# Designing a nanobody against cell division cycle protein 23-like protein

The target was the eukaryotic cell division cycle protein 23-like protein, possibly a single domain of it: MAHLAHKAVQINKYRPETCCVIGNYYSIRGEHQKAILYFQRALKLNPKYLSAWTLMGHEFMELKNTNAAIQSYRQAVEVNRRDFRAWYGLGQAYEIIKMPFYGLHYYKIATQLRPYDSRMLLLLVKHMRNSIKSLMQ

Starting nanobody, numbered sequentially along the chain: QVQLQESGGGLVQAGGSLRLSCAASGISLINSRLAWYRQTPGKQRERIAIIYPFGLDLYVDSVKGRFTISRDDAKNTMYLQMNSLIPEDTAVYYCNLRRLLPIPSEEFWGRGTQVTVSS

Predicted structure:
């Protein structure tokens, strides 16, 4: 990644693909602020670049900046309504801010995009149980 | 109550393969970011692979193309497939789980498994 990332910058530092390679390099290293910087650069070059909004959402979640994560995931689903990972991310983020029924709504959308994925169904059931427990408090 | 238990480590010759397993009990993997770390004596523990729920796996350059992180949520187990092993891969390998929910987030570690790659 470090060697490949340096070569990518030297060849074409203005491509969104290059910025995301660099962002992922920092992400694995745990350097989330730097990862976000490069994902933001990718989005400045192409605001509709595929997974960059979702990747940035993941980085904000790692930093526990839930509001910024929500904004990133919302942009991701504006670009691609079938990005089930972004819908799932919204579900998680809304649970964190104590709005579990909004979270449930987003998990249902993610499940509808992956209807034969048993992991999505198990997650939906787990979320329903957690929402019920919250109401009973 | 939460336990992560690694297995599959051992001695292997250079060029060989190993598959590490990490079984979780007391916690479900399905809603968690999973990772593998490794540590050689005298060095800091290094994160070498991550997998998020429902995809996106990332690797450090030194293992990319040789190692594959995966998960089997039905068995509540994560894996690290290690191919084309070299002596520099010799380390203690730790599985790591981070839950983002419930709040606050929680992080759990396995006890580690030794991998030794001989020349």
């Amino acid at each position: 990644m470090a060697h490949l990332a340096h070569k990518a910058v030297q060849i074409n530092k203005y491509r969104p693909e290059t910025c995301c390679v660099i962002g992922n390099y920092y992400s694995i290293r745990g350097e989330h602020q730097k990862a976000i910087l490069y994902f933001q650069r990718a989005l400045k070059l192409n605001p509709k670049y595929l997974s960059a909004w979702t990747l940035m959402g993941h980085e904000f979640m790692e930093l526990k900046n839930t509001n910024a994560a929500i904004q990133s995931y919302r942009q991701a689903v504006e670009v691609n309504r079938r990005d089930f990972r972004a819908w799932y991310g919204l579900g998680q983020a809304y649970e964190i801010i104590k709005m579990p029924f909004y979270g449930l709504h987003y998990y249902k959308i993610a499940t509808q995009l992956r209807p034969y994925d048993s992991r999505m169904l198990l997650l939906l059931v787990k979320h329903m149980r957690n929402s019920i427990k919250s109401l009973m408090q | 109550q939460v336990q992560l238990q690694e297995s599959g480590g051992g001695l292997v010759q250079a060029g060989g393969s190993l598959r590490l397993s990490c079984a979780a009990s007391g916690i479900s993997l399905i809603n968690s970011r999973l990772a593998w770390y490794r540590q050689t004596p005298g060095k800091q523990r290094e994160r070498i692979a991550i997998i998020y729920p429902f995809g996106l796996d990332l690797y450090v350059d030194s293992v990319k193309g040789r190692f594959t992180i995966s998960r089997d949520d039905a068995k509540n187990t994560m894996y690290l497939q290690m191919n084309s092993l070299i002596p520099e891969d010799t380390a203690v390998y730790y599985c790591n789980l981070r839950r983002l929910l419930p709040i606050p987030s929680e992080e759990f570690w396995g006890r580690g498994t030794q991998v030794t790659v001989s020349s």

Every structure, gain, loss and unchanged result described here was estimated by computation rather than measured.

## CDR3 and the target's Met61, Lys64 and Ile96

The first trial, L100D, replaced a CDR3 leucine that lay against the target's Met61. Predicted affinity was about unchanged, and the starting design remained the current lead. Asp100 only grazed the target's Ile96, which suggests that the leucine's contact had contributed little.

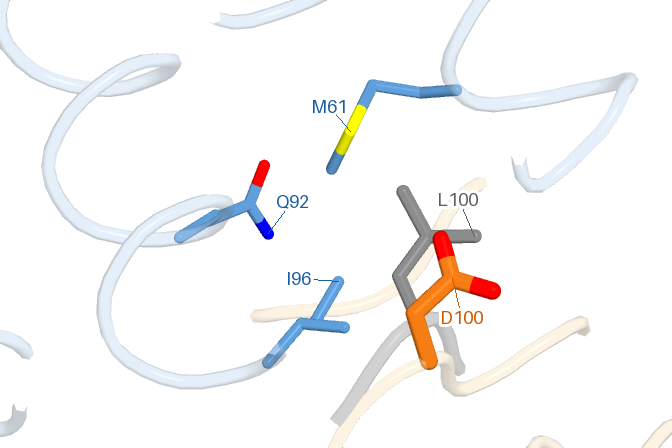
L100D, with the old side chain in gray, the new one in orange and target residues Met61, Gln92 and Ile96 in blue. Throughout, dashed lines are the polar contacts of just the one model drawn; the description keeps to bonds found in a majority of the models.

L100M exchanged the same leucine for methionine. The predicted effect was positive, and this variant became the current lead. Met100 touched both Met61 and Ile96 of the target, probably because its flexible, nonpolar chain could span the two.

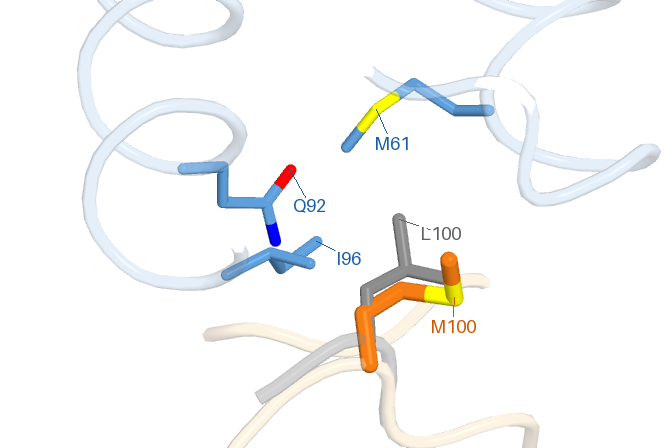
L100M with target Met61, Gln92 and Ile96.

Further along CDR3, S105V replaced a serine hydrogen-bonded to the target's Lys64. The modelled interaction became much weaker, and the serine stayed. The variant could not be placed reliably on the target, so blaming the lost hydroxyl is only an inference.

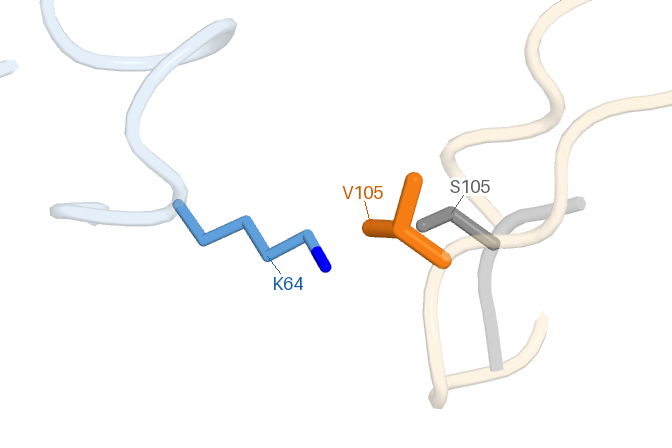
S105V with target Lys64.

## CDR1, CDR2 and the target's charged side chains

P53R put arginine in place of a CDR2 proline resting on the target's Tyr88. The predicted effect was strongly negative, and the replacement was dropped. No dependable binding arrangement emerged. Proline may have shaped the loop, or a long, positive side chain may have been unwelcome near the target's arginines.

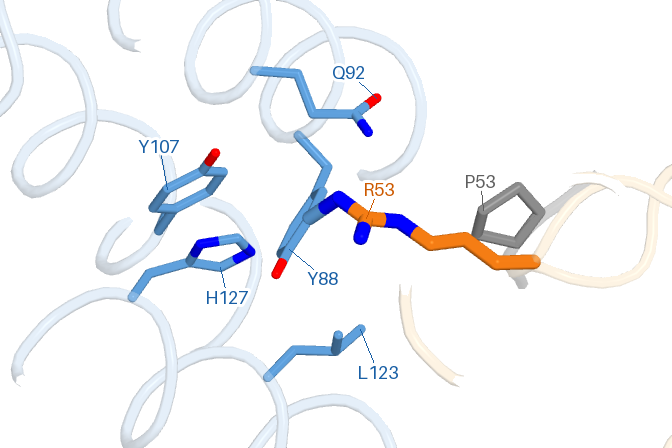
P53R with target Tyr88, Gln92, Tyr107, Leu123 and His127.

Next door, F54D replaced a phenylalanine that contacted the target's Tyr88, Arg119, Met120 and Leu123 and hydrogen-bonded to Arg85 through its own backbone. This was expected to enhance affinity, and it joined L100M in the current lead. Asp54 formed a salt bridge with the target's Arg85 and a hydrogen bond to His58 while still touching Tyr88. Other contacts shifted too: the binder's Pro53 gained a backbone hydrogen bond to target Arg119, and its Leu56 left target Leu55. Pairing with polar groups apparently outweighed the lost nonpolar packing.

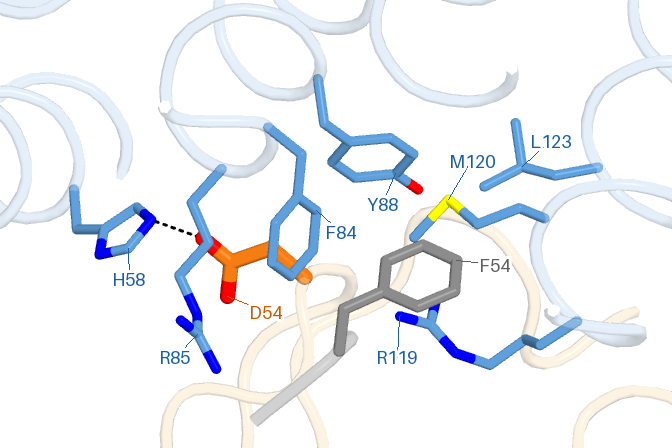
F54D with target residues including His58, Arg85, Tyr88 and Arg119.

In CDR1, R33E reversed the charge of an arginine salt-bridged to the target's Glu62. The modelled interaction weakened sharply, so Arg33 was kept. No trustworthy complex was obtained, but repulsion between the two glutamates is a plausible cause.

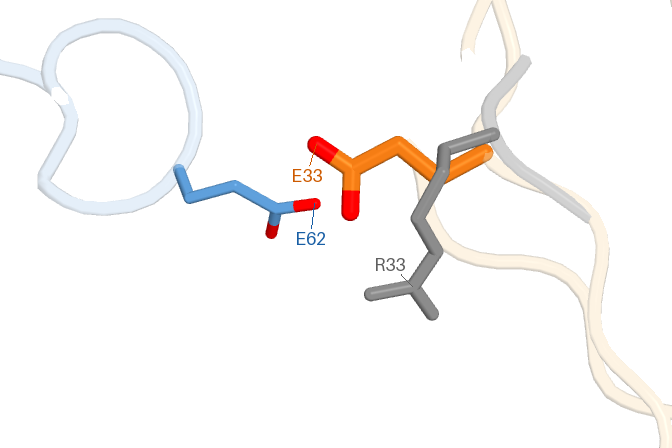
R33E laid onto the earlier design's pose, with target Glu62.

## Around the target's Glu62, Asn24 and Arg85

R98K altered a CDR3 arginine that also formed a salt bridge with the target's Glu62, hydrogen-bonded to that residue's backbone and sat near the like-charged Lys64. The predicted effect was neutral, and the current lead stood. Lys98 preserved only the salt bridge, hinting that the hydrogen bond was dispensable.

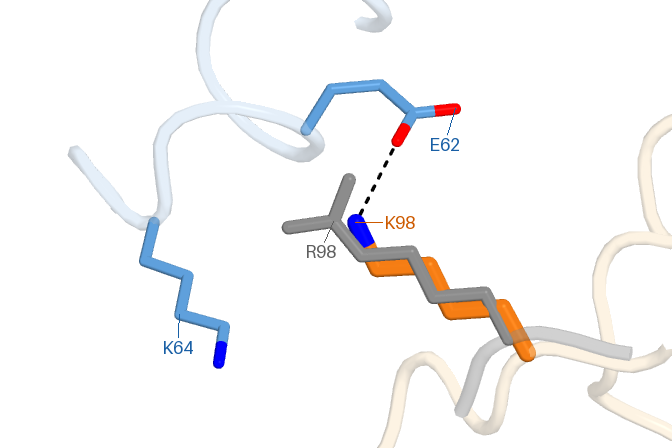
R98K with target Glu62 and Lys64.

L58S shortened a CDR2 leucine that leaned on the target's Asn24. The replacement was expected to reduce affinity and was set aside. Ser58 just brushed the target's Ile28, and the binder's Tyr52 lost its hydrogen bond and packing with target Glu62. Leucine's bulk may have helped seat the whole loop.

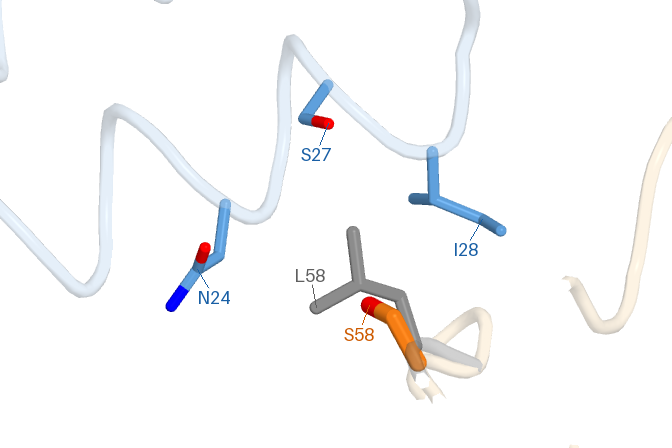
L58S with target Asn24, Ser27 and Ile28.

R33Q offered the target's Glu62 a neutral glutamine in place of its CDR1 arginine partner. The predicted effect was large and negative, leaving the current lead in place. The binding geometry was again uncertain. Since neutral and acidic replacements both fared badly, loss of the arginine and its salt bridge seems a better explanation than repulsion alone.

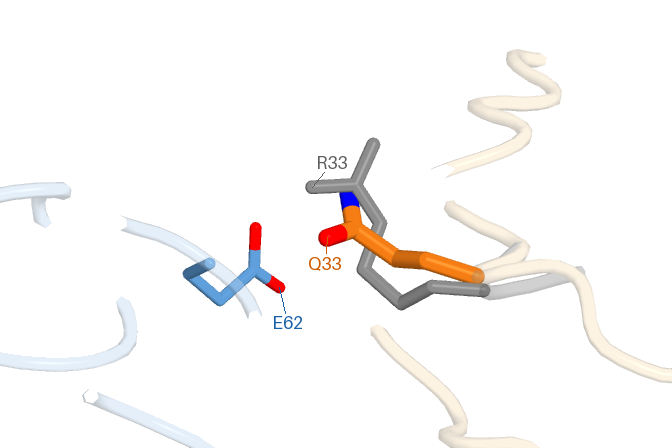
R33Q laid onto the earlier design's pose, with target Glu62.

D54P replaced the CDR2 aspartate that engaged the target's His58, Arg85 and Tyr88. The modelled interaction got weaker, and Asp54 was retained. Pro54 nestled against the target's Phe84, Arg85 and Tyr88, without the salt bridge or the hydrogen bond to His58. Aspartate had now outperformed two nonpolar residues, which points to a preference for those polar bonds.

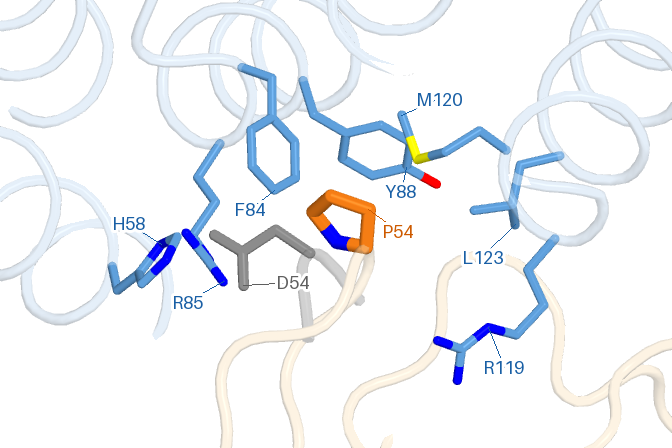
D54P with target residues including His58, Phe84, Arg85 and Tyr88.

## The middle of CDR3

P102A swapped a proline lying against the target's Ile96 for alanine. This was expected to enhance affinity greatly, and it entered the current lead alongside L100M and F54D. The backbone of Ala102 hydrogen-bonded to the target's Lys64, while target Gln92 gained a hydrogen bond from the binder's Asn31 and packing from its Leu101. Removing proline's ring may have freed the loop to settle into a better fit.

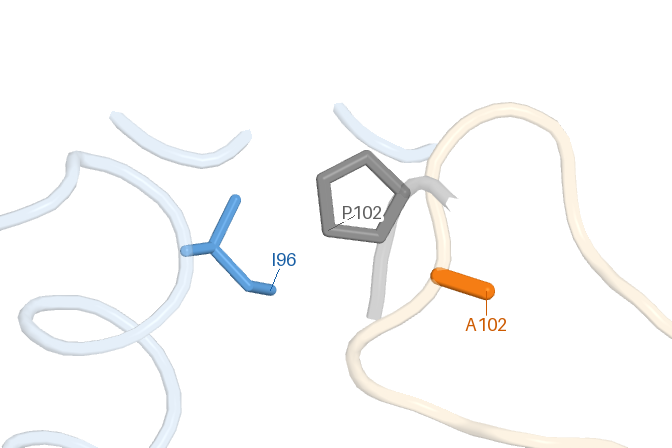
P102A with target Ile96.

I103P introduced proline at the neighbouring isoleucine, which also touched the target's Ile96. The predicted effect was negative, so Ile103 stayed. Pro103 made no lasting contact with the target, and the binder's Arg98 was again close to the like-charged target Lys64. Lost nonpolar packing, a stiffer loop or both could have been responsible.

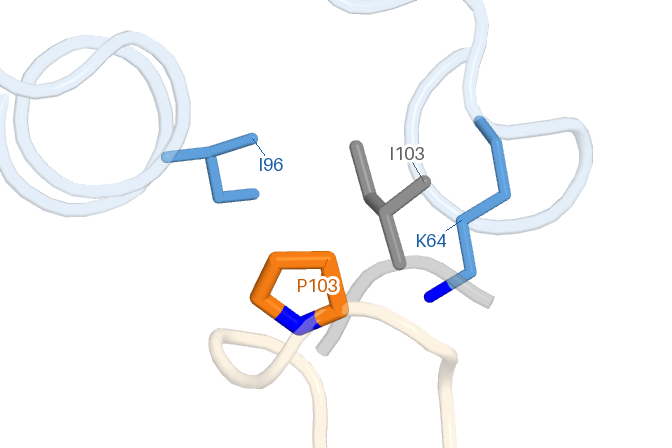
I103P with target Lys64 and Ile96.

## Polar contacts of CDR1 and the CDR3 base

N31G removed a CDR1 side chain that hydrogen-bonded to the target's Tyr88, Gln92 and His127. The modelled interaction was about as strong as before, and the current lead was unchanged. Gly31 bonded only to target Gln92, through its backbone. The contacts do not explain why the loss cost so little.

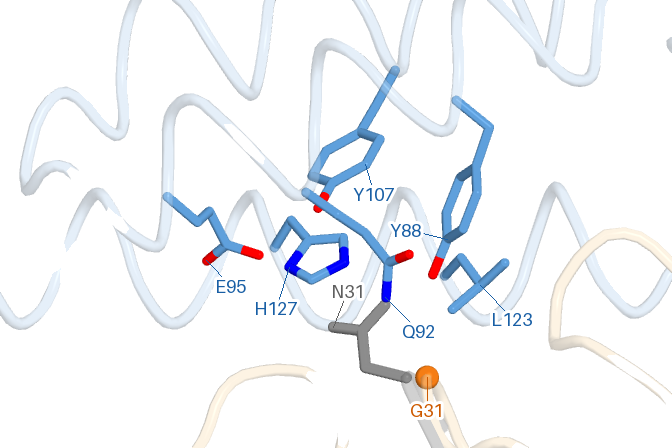
N31G with target residues including Tyr88, Gln92 and His127.

R98K was then tried on the lead containing Ala102, where Arg98 still held both the side chain and the backbone of the target's Glu62. Affinity was expected to stay much the same, and the replacement was not adopted. Lys98 again kept the salt bridge alone, apparently an adequate substitute.

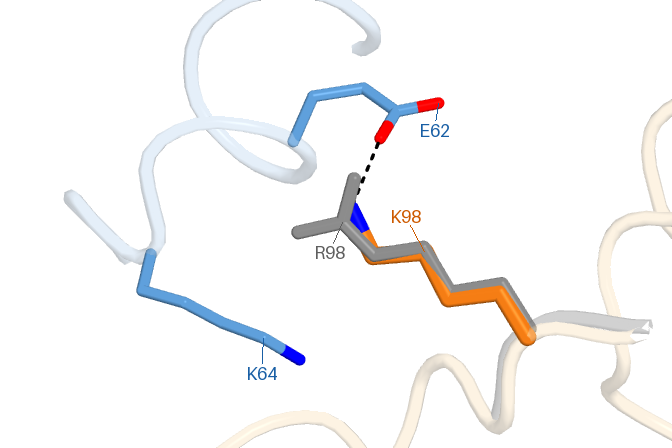
R98K with target Glu62 and Lys64.

R98N gave that same partner of the target's Glu62 a short, uncharged side chain. The predicted effect was again neutral, and Arg98 remained. Asn98 had no persistent target contact, so even the salt bridge seemed dispensable, perhaps because the binder's Arg33 already paired with that glutamate.

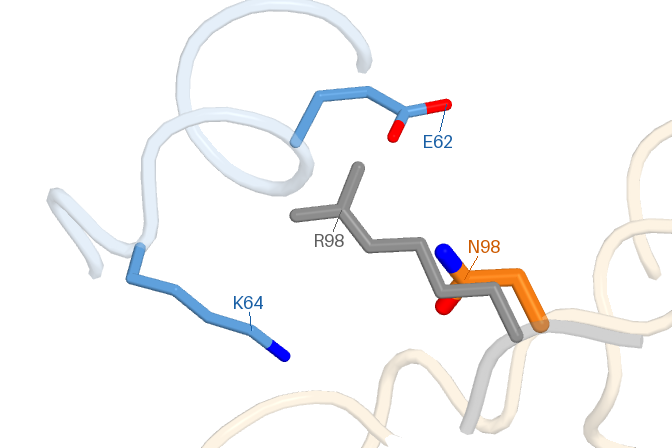
R98N with target Glu62 and Lys64.

## The interface as a whole

The best design was F54D+L100M+P102A, with a confidently modelled interface and a predicted interaction much stronger than the starting nanobody's.

Final sequence: QVQLQESGGGLVQAGGSLRLSCAASGISLINSRLAWYRQTPGKQRERIAIIYPDGLDLYVDSVKGRFTISRDDAKNTMYLQMNSLIPEDTAVYYCNLRRMLAIPSEEFWGRGTQVTVSS

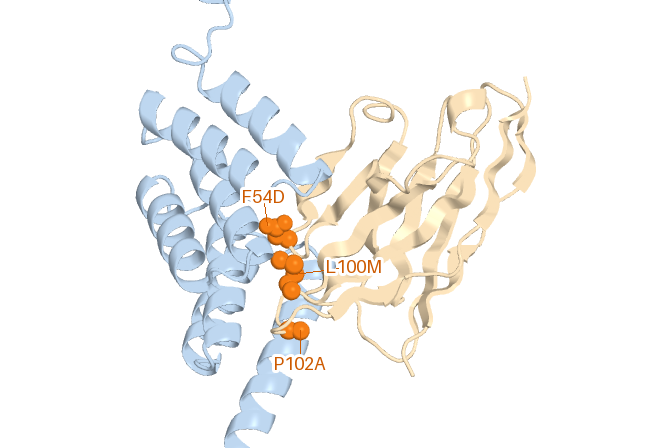
The final complex, with the target in pale blue, the binder in pale orange and side chains that differ from the start as orange spheres.

The predictions favored two charge pairs: binder Arg33 with target Glu62, and binder Asp54 with target Arg85, supported by a bond to target His58. In CDR2 they also favored Pro53 against target Tyr88 and a bulky Leu58 against target Asn24.

In CDR3 they favored nonpolar Ile103 on target Ile96, alanine over proline at 102 and serine over valine at 105. Methionine was preferred at 100, although in the final complex its contact was a backbone hydrogen bond to target Lys64. Binder positions 31 and 98 tolerated the replacements tried, despite their polar bonds.

The changes to avoid, according to the predictions, were neutralizing or reversing the charge at binder position 33, shrinking Leu58 to serine, and placing arginine at 53, valine at 105 or proline at 54, 102 or 103.